Designing a minibinder against a DUF4274 domain-containing protein

The starting design is a 76-residue minibinder that lays its second helix across the strands and neighbouring loops of a DUF4274 domain-containing protein, or possibly one domain of it. Every structure and effect on binding described here is a plausible estimate from computation, and none has been measured.

Target sequence: MSSADFIFLDGYENAEFDIQAFCASLRDRYSGVIIREENDHEKAYRLLWDYQSPEVSVEGALNRKNDVFVINYFDSKNRLQDYAAYILWLREWFPSDQKVLFCDEGYTKIFPLPHDISTKEIEMKLHNEEKK

Starting design: NFADLSYKQQKRVLREMIKVLKEMLDALENSPDANSPEVQRLIKTVTGMINFLKFLVFLVRRAAKAAGEDDDDDDD

Predicted complex (target, then binder):
Amino acid sequence: MSSADFIFLDGYENAEFDIQAFCASLRDRYSGVIIREENDHEKAYRLLWDYQSPEVSVEGALNRKNDVFVINYFDSKNRLQDYAAYILWLREWFPSDQKVLFCDEGYTKIFPLPHDISTKEIEMKLHNEEKK
Amino acid sequence: NFADLSYKQQKRVLREMIKVLKEMLDALENSPDANSPEVQRLIKTVTGMINFLKFLVFLVRRAAKAAGEDDDDDDD
């Protein structure tokens, strides 16, 4: 069983997102990832992806407005390190000069992801949020 | 009309829908034919619906915090 986590722009109003470049990077990171593009503007998700391997499993989405990454599932043998690296990689797709936040599905564990954040800082924040 | 509900009422409606779907998912996963392709497709569909409703709860919570309205505890 997994809980959803979110990475999102806080206060950003004019985000521009290169979806083709993101999909290419996603395929490079996870060879064989299944990507579903939703061209129906009435659908809230713009992009969904699903990757399953013995080493890592990832399920995610990008919302229609390109301001929220949804993390529906993430697991791996070295989860804390790998999840922090995945979070940082997603953050890098948002503009460096914009405020980005991470939160859990309960919206009770929220912390910023500044553009110069390290994976070790993210690991520490994830570990401390789990003890709440 | 969902849009006319308060943020608290919107969250409650979405959480109730999630609860019902989680009960359905549990029943599917514990069924005798859970490993059949047909039941596996249903499990995937219901899981996707649950994930989408969780995203909607996130959107409602974000809107509520931006409006300064709702820091109350979550319903379990």

The binder's Phe55 rests on target Phe6, Tyr45, Asn63, Val68 and Val70. A turn along, its Phe58 meets target Phe6, Phe8, Val68, Cys103 and Tyr107. On one side of this pair, binder Asn51 touches target Asn72, Phe52 lies against target Ala44 and Tyr45, and Lys54 forms a salt bridge with target Glu105. On the other, binder Arg62 pairs with target Asp67, while Arg61 and Lys65 reach target Tyr107. Swaps are always in the binder, and each candidate is compared with the parent sequence, meaning the best design so far.

Candidate 1. The short version for N51Q+F55E: much worse binding is predicted. The prediction no longer places the binder with any confidence. Glutamine lengthens the side chain that touched target Asn72, and glutamate puts a charge where a ring lay among target Phe6, Tyr45 and the valines. Burying a carboxylate there should be costly, which makes F55E the stronger suspect, although the swaps are not separated.

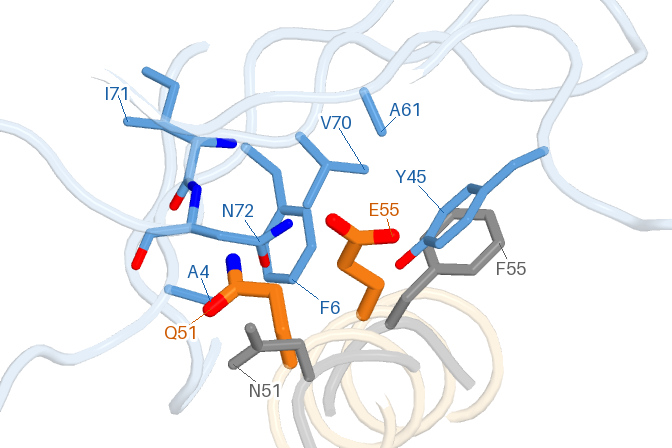
N51Q+F55E laid onto the parent's pose near target Phe6, Tyr45, Val70 and Asn72, with old side chains in gray, new ones in orange and target residues in blue. Dashes in these pictures mark polar contacts in a single prediction; the text follows the consensus of the predictions, so the two can differ.

Candidate 2. Swapping in K54R+V60I+R61A is predicted to leave an about equally good binder of the target. Arg54 keeps the lysine's salt bridge to target Glu105 and its hydrogen bond to the backbone of target Ser2, and also touches Ser3. Position 60 has no lasting contact either way. Ala61 gives up the hydrogen bond to target Gly106 but still touches Tyr107, suggesting that the arginine contributes little, unless another swap offsets its loss. The parent sequence stays.

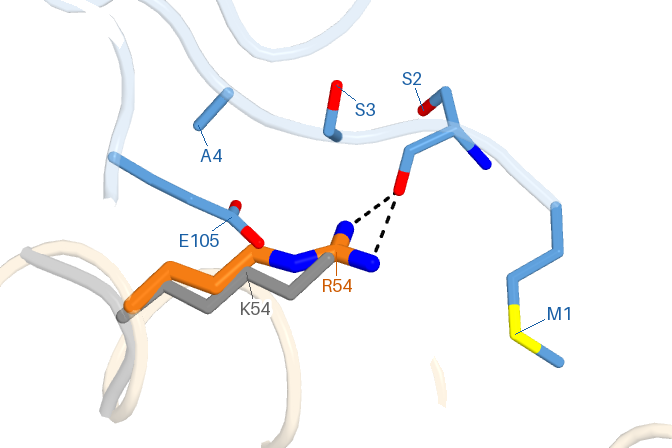
K54R beside target Ser2, Ser3, Ala4 and Glu105.

Candidate 3. N51K+K54Y+K65P is expected to impair binding severely. No reliable pose emerges, so only the old contacts can guide us. Tyr54 cannot form the salt bridge with target Glu105, Lys51 brings a long, charged side chain to the spot beside target Asn72, and proline may distort the helix where Lys65 leaned on target Tyr107. Any of these could contribute.

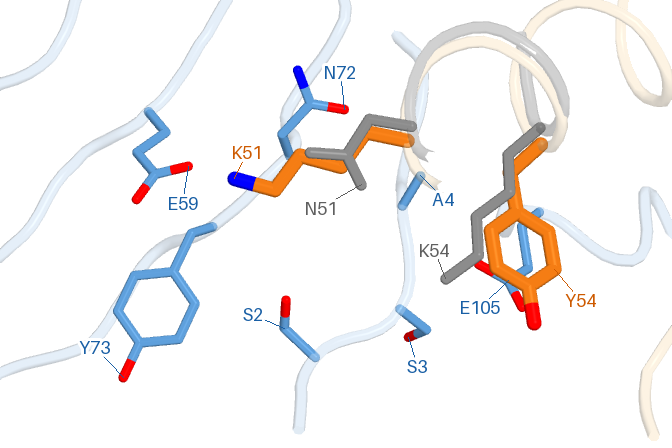
K54Y and N51K laid onto the parent's pose, near target Ser2, Ala4, Asn72 and Glu105.

Candidate 4. For F55E+F58Y, the short version is that far weaker binding is predicted. Again the binder has no dependable placement. Glutamate returns to the nonpolar seat at 55, while tyrosine adds a hydroxyl to the ring enclosed by target Phe6, Phe8, Val68 and Cys103. Such a hydroxyl needs both room and a hydrogen-bond partner, and it may find neither.

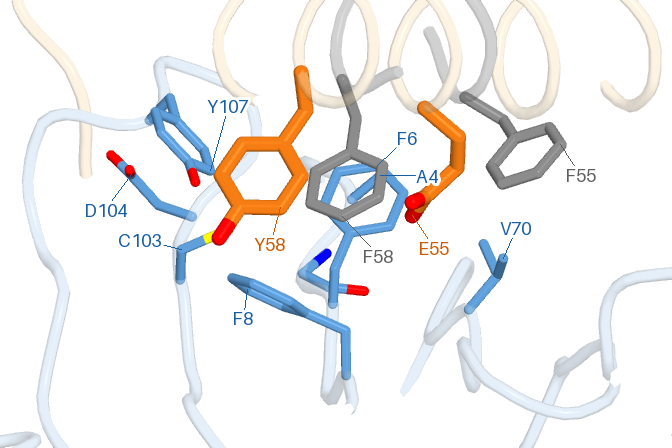
F55E+F58Y laid onto the parent's pose, among target Phe6, Phe8, Val70, Cys103 and Tyr107.

Candidate 5. Swapping in R61W+D71L is expected to make a stronger binder of the target. Arg61 lay along target Gly106 and Tyr107, whereas Trp61 spreads over target Phe8, Tyr107 and Ile110. The surroundings adjust: binder Val57 now touches Tyr107, Phe58 trades its packing against that residue for a backbone hydrogen bond, and Lys65 loses touch with it. A broad indole suits this aromatic and aliphatic patch and plausibly explains the gain. Leu71 sits in a loop with no persistent target contact, though an indirect effect cannot be excluded. Both swaps enter the parent sequence.

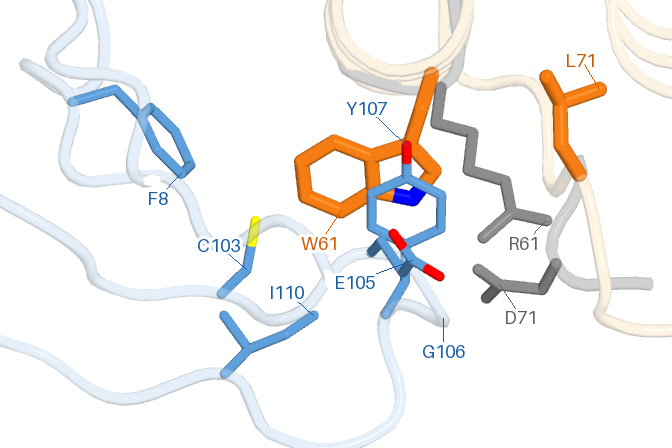
The R61W+D71L candidate, with target Phe8, Gly106, Tyr107 and Ile110 drawn.

Candidate 6. F52L+K54P+F55Y is predicted to weaken binding. Leu52 holds on to target Tyr45 but leaves Ala44. Tyr55 stays in the phenylalanine's seat and adds a hydrogen bond to target Asn63, and binder Asn51 gains backbone hydrogen bonds with target Tyr45 and Asn72. Against that, Pro54 loses the salt bridge to target Glu105, and binder Arg62 comes away from target Phe8. The lost charge pair and a proline within the binding helix may outweigh the new bonds, but the hydroxyl could carry its own cost.

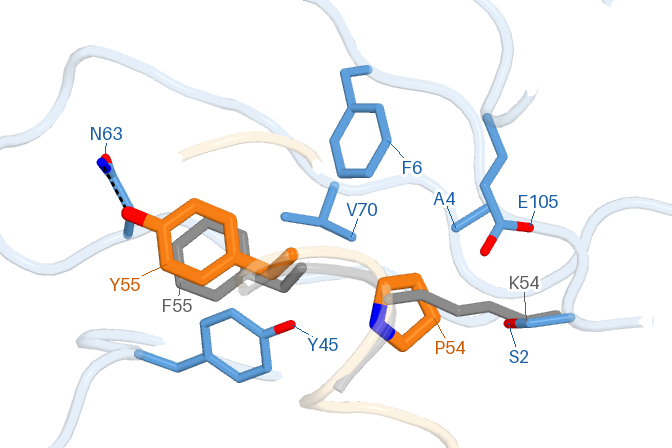
F55Y and K54P among target Ala4, Phe6, Tyr45, Asn63, Val70 and Glu105.

Candidate 7. In short, K54G+F58M+R62I means much worse predicted binding. The modelled complex loses its well-defined arrangement. Gly54 and Ile62 remove the charges that paired with target Glu105 and Asp67, and glycine also tends to loosen a helix. Between them, flexible methionine replaces the flat ring against target Phe6 and Phe8. With so much disturbed, the loss cannot be assigned to one swap.

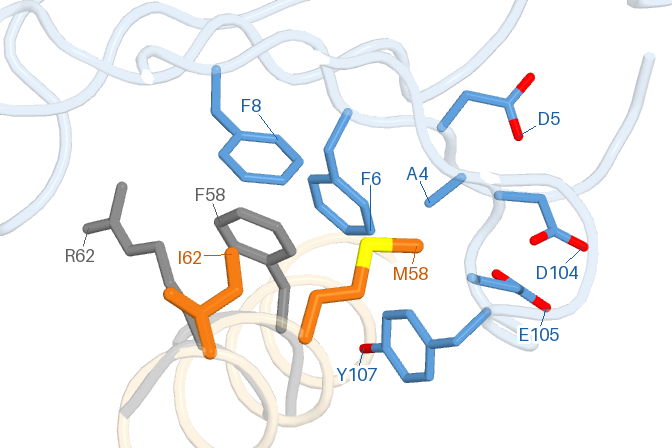
F58M and R62I laid onto the parent's pose, near target Phe6, Phe8 and Tyr107.

Candidate 8. Swapping in F55L+F58Y should, by prediction, leave a far weaker binder of the target. There is no trustworthy pose to inspect. Leucine keeps position 55 nonpolar but offers less surface to target Tyr45 and Val70, and Tyr58 again brings a hydroxyl toward target Phe6 and Phe8. Unlike candidate 4, this one adds no charge, so shape or the hydroxyl may be enough to upset the fit.

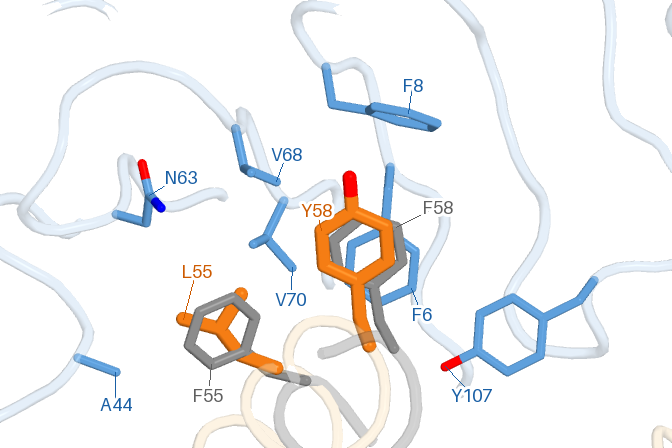
F55L+F58Y with target Phe6, Phe8, Asn63, Val68 and Val70.

Candidate 9. N51I+K54V+F58L is expected to do heavy damage to binding. The binder's position is once more uncertain. Isoleucine replaces the amide beside target Asn72, valine drops the charge facing target Glu105, and leucine probably fills less of the space at 58. Both Ile51 and Val54 also branch close to the backbone, which helices tend to disfavor. Making this face more aliphatic is evidently no substitute for matching its partners.

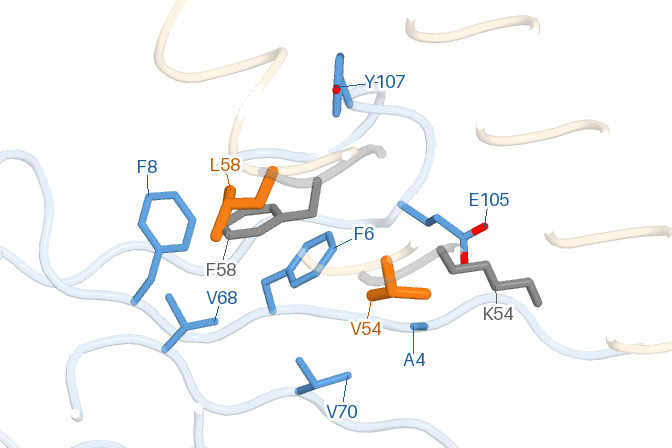
F58L and K54V near target Ala4, Phe6, Phe8, Val68 and Glu105.

Candidate 10. The short version for V13I+L42A: no real change in predicted binding. Position 13 lies in the first helix and position 42 in the second, and neither engages the target steadily, before or after. Binder Leu25 picks up a contact with target Met1 to no apparent benefit. Neither swap is kept.

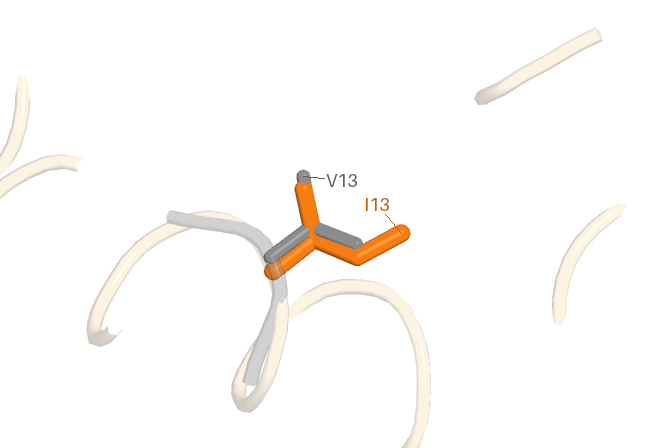
V13I, with no target residue near enough to be drawn.

Candidate 11. Swapping in F52L+V57A+D73N gives what is predicted to be a stronger binder of the target. Leu52 keeps target Tyr45 and releases Ala44, which binder Phe55 now touches. Ala57 replaces the valine's packing on target Tyr107 with a backbone hydrogen bond, and Asn73 removes a negative charge from a loop that stays clear of the target. The smaller side chains may let the helix settle better, and alanine favors helices, but no swap can claim the gain alone. F52L also appeared in candidate 6, so that setback more likely came from its companions. All three swaps join the parent sequence.

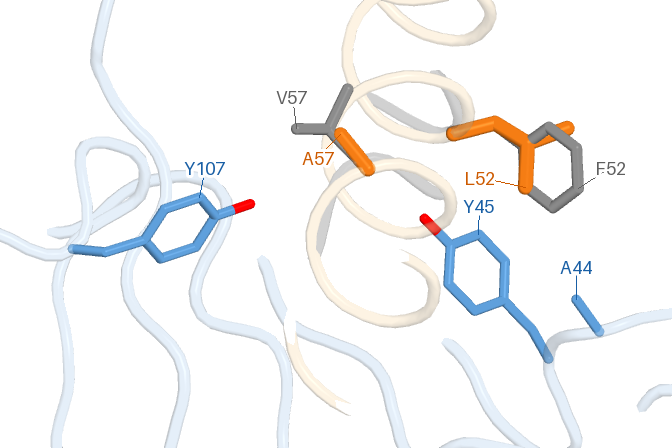
F52L and V57A beside target Ala44, Tyr45 and Tyr107.

Candidate 12. N51L+R62K is predicted to impair binding greatly. Yet Leu51 still touches target Asn72 and reaches Ser2, while Lys62 keeps target Phe8 and the salt bridge to Asp67 and adds a hydrogen bond to the backbone of target Leu9. Binder Phe58 even regains its packing on target Tyr107. These contacts do not explain the drop.

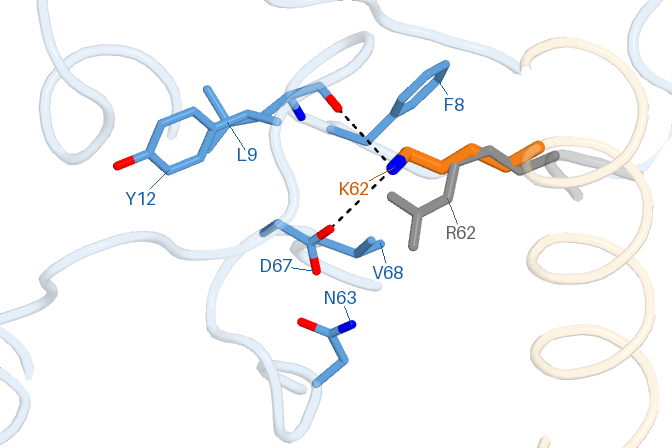
R62K among target Phe8, Leu9, Asn63 and Asp67.

Candidate 13. The brief verdict on K54R+R62K is that much weaker binding is predicted. The salt bridges to target Glu105 and Asp67 survive, Arg54 adds contact with target Ser3 and Ala4, Lys62 again bonds to target Leu9, and binder Lys65 pairs with target Asp10. The contacts again offer no explanation. Since K54R was tolerated in candidate 2, albeit in a different background, suspicion falls on R62K, shared with candidate 12. Arginine's flat, branched tip may suit the space by target Phe8 and Asp67 in a way lysine cannot.

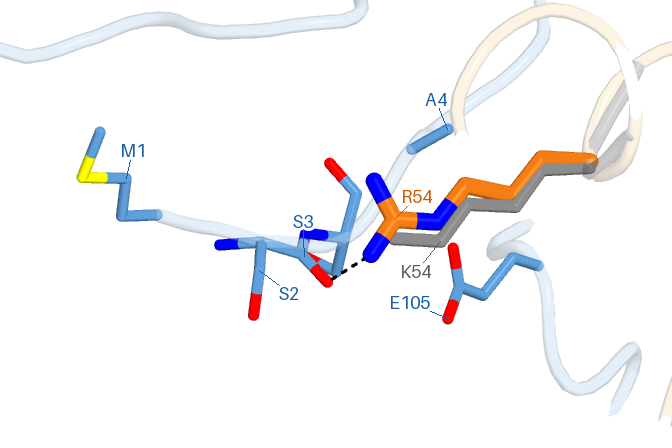
K54R with target Ser2, Ser3, Ala4 and Glu105.

Candidate 14. Swapping in K22S+T47S is expected to leave the binder about as good as before. Lys22 only grazed target Met1, and Ser22 has no regular contact. Ser47 lacks the threonine's methyl group and merely brushes that same methionine. Packing against the target's first residue seems to count for little, and the parent sequence stands.

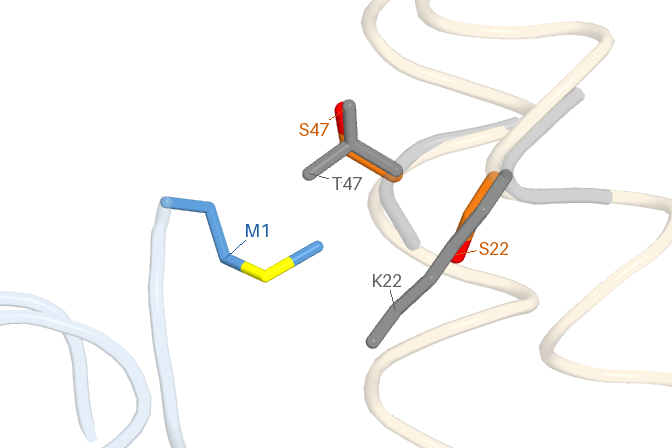
K22S+T47S near target Met1.

Candidate 15. L25M+F55N sharply weakens the modelled binding. Met25 makes fuller contact with target Met1 than the leucine did. Asn55 keeps target Tyr45 and hydrogen-bonds to Asn63, but loses Ala44, Val68 and Val70. A small amide leaves much of that nonpolar surface uncovered, and the hydrogen bond apparently cannot compensate.

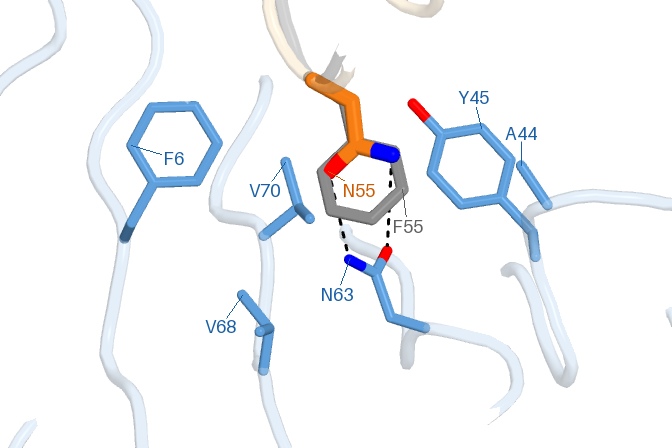
F55N facing target Ala44, Tyr45, Asn63, Val68 and Val70.

Candidate 16. The short version for L25I+F55H: worse binding is expected. Ile25 loses a faint contact with target Met1. His55 retains target Tyr45 and Val70 but no longer reaches Ala44, Asn63 or Val68. As with tyrosine, the predicted loss is milder than with the nonaromatic replacements, suggesting that a ring preserves part of the fit, although the accompanying swaps differ. The parent sequence is unchanged.

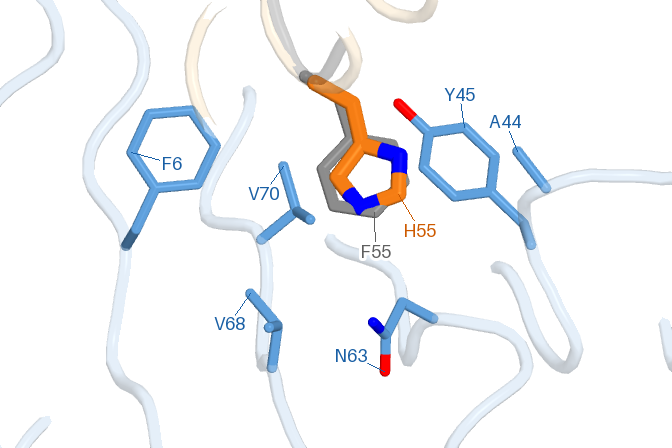
F55H facing target Ala44, Tyr45, Asn63, Val68 and Val70.

The best design overall is candidate 11, which carries F52L+V57A+R61W+D71L+D73N. Its modelled interface is confident, and it is predicted to bind far better than the starting design.

Final design: NFADLSYKQQKRVLREMIKVLKEMLDALENSPDANSPEVQRLIKTVTGMINLLKFLAFLVWRAAKAAGEDLDNDDD

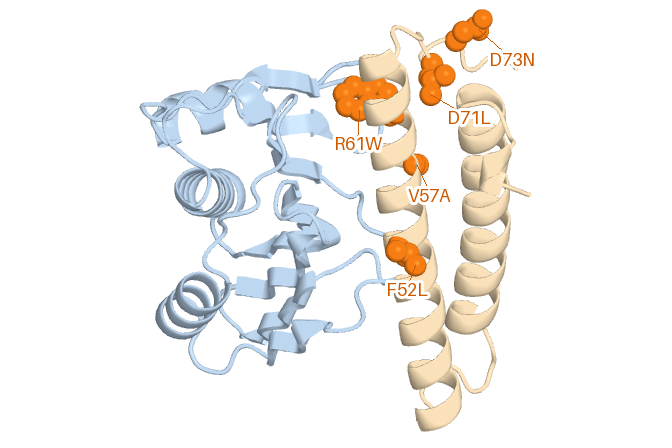
The final complex, with the target pale blue, the binder pale orange and the side chains that differ from the start as orange spheres.

What the predictions favor against this target is an aromatic stripe along one helix, flanked by positive charges. At its centre are binder Phe55, on target Tyr45, Val68 and Val70, and Phe58, on target Phe6, Phe8 and Cys103. Trp61 extends it over target Phe8, Tyr107 and Ile110. At the flanks they favor lysine at 54 for target Glu105, with arginine tolerated in one setting, arginine at 62 for target Asp67, and asparagine at 51 beside target Asn72. The smaller Leu52 and Ala57 fit well at the rim, while contacts with target Met1 seem to matter little.

The predictions argue against replacing either central phenylalanine, especially with a charged or small polar residue at 55. They also disfavor proline or glycine in the binding helix, losing the flanking charges, and lysine at 62. These preferences are inferred from swaps made in combination, and candidates that gain hydrogen bonds or keep every salt bridge can still be predicted to bind worse.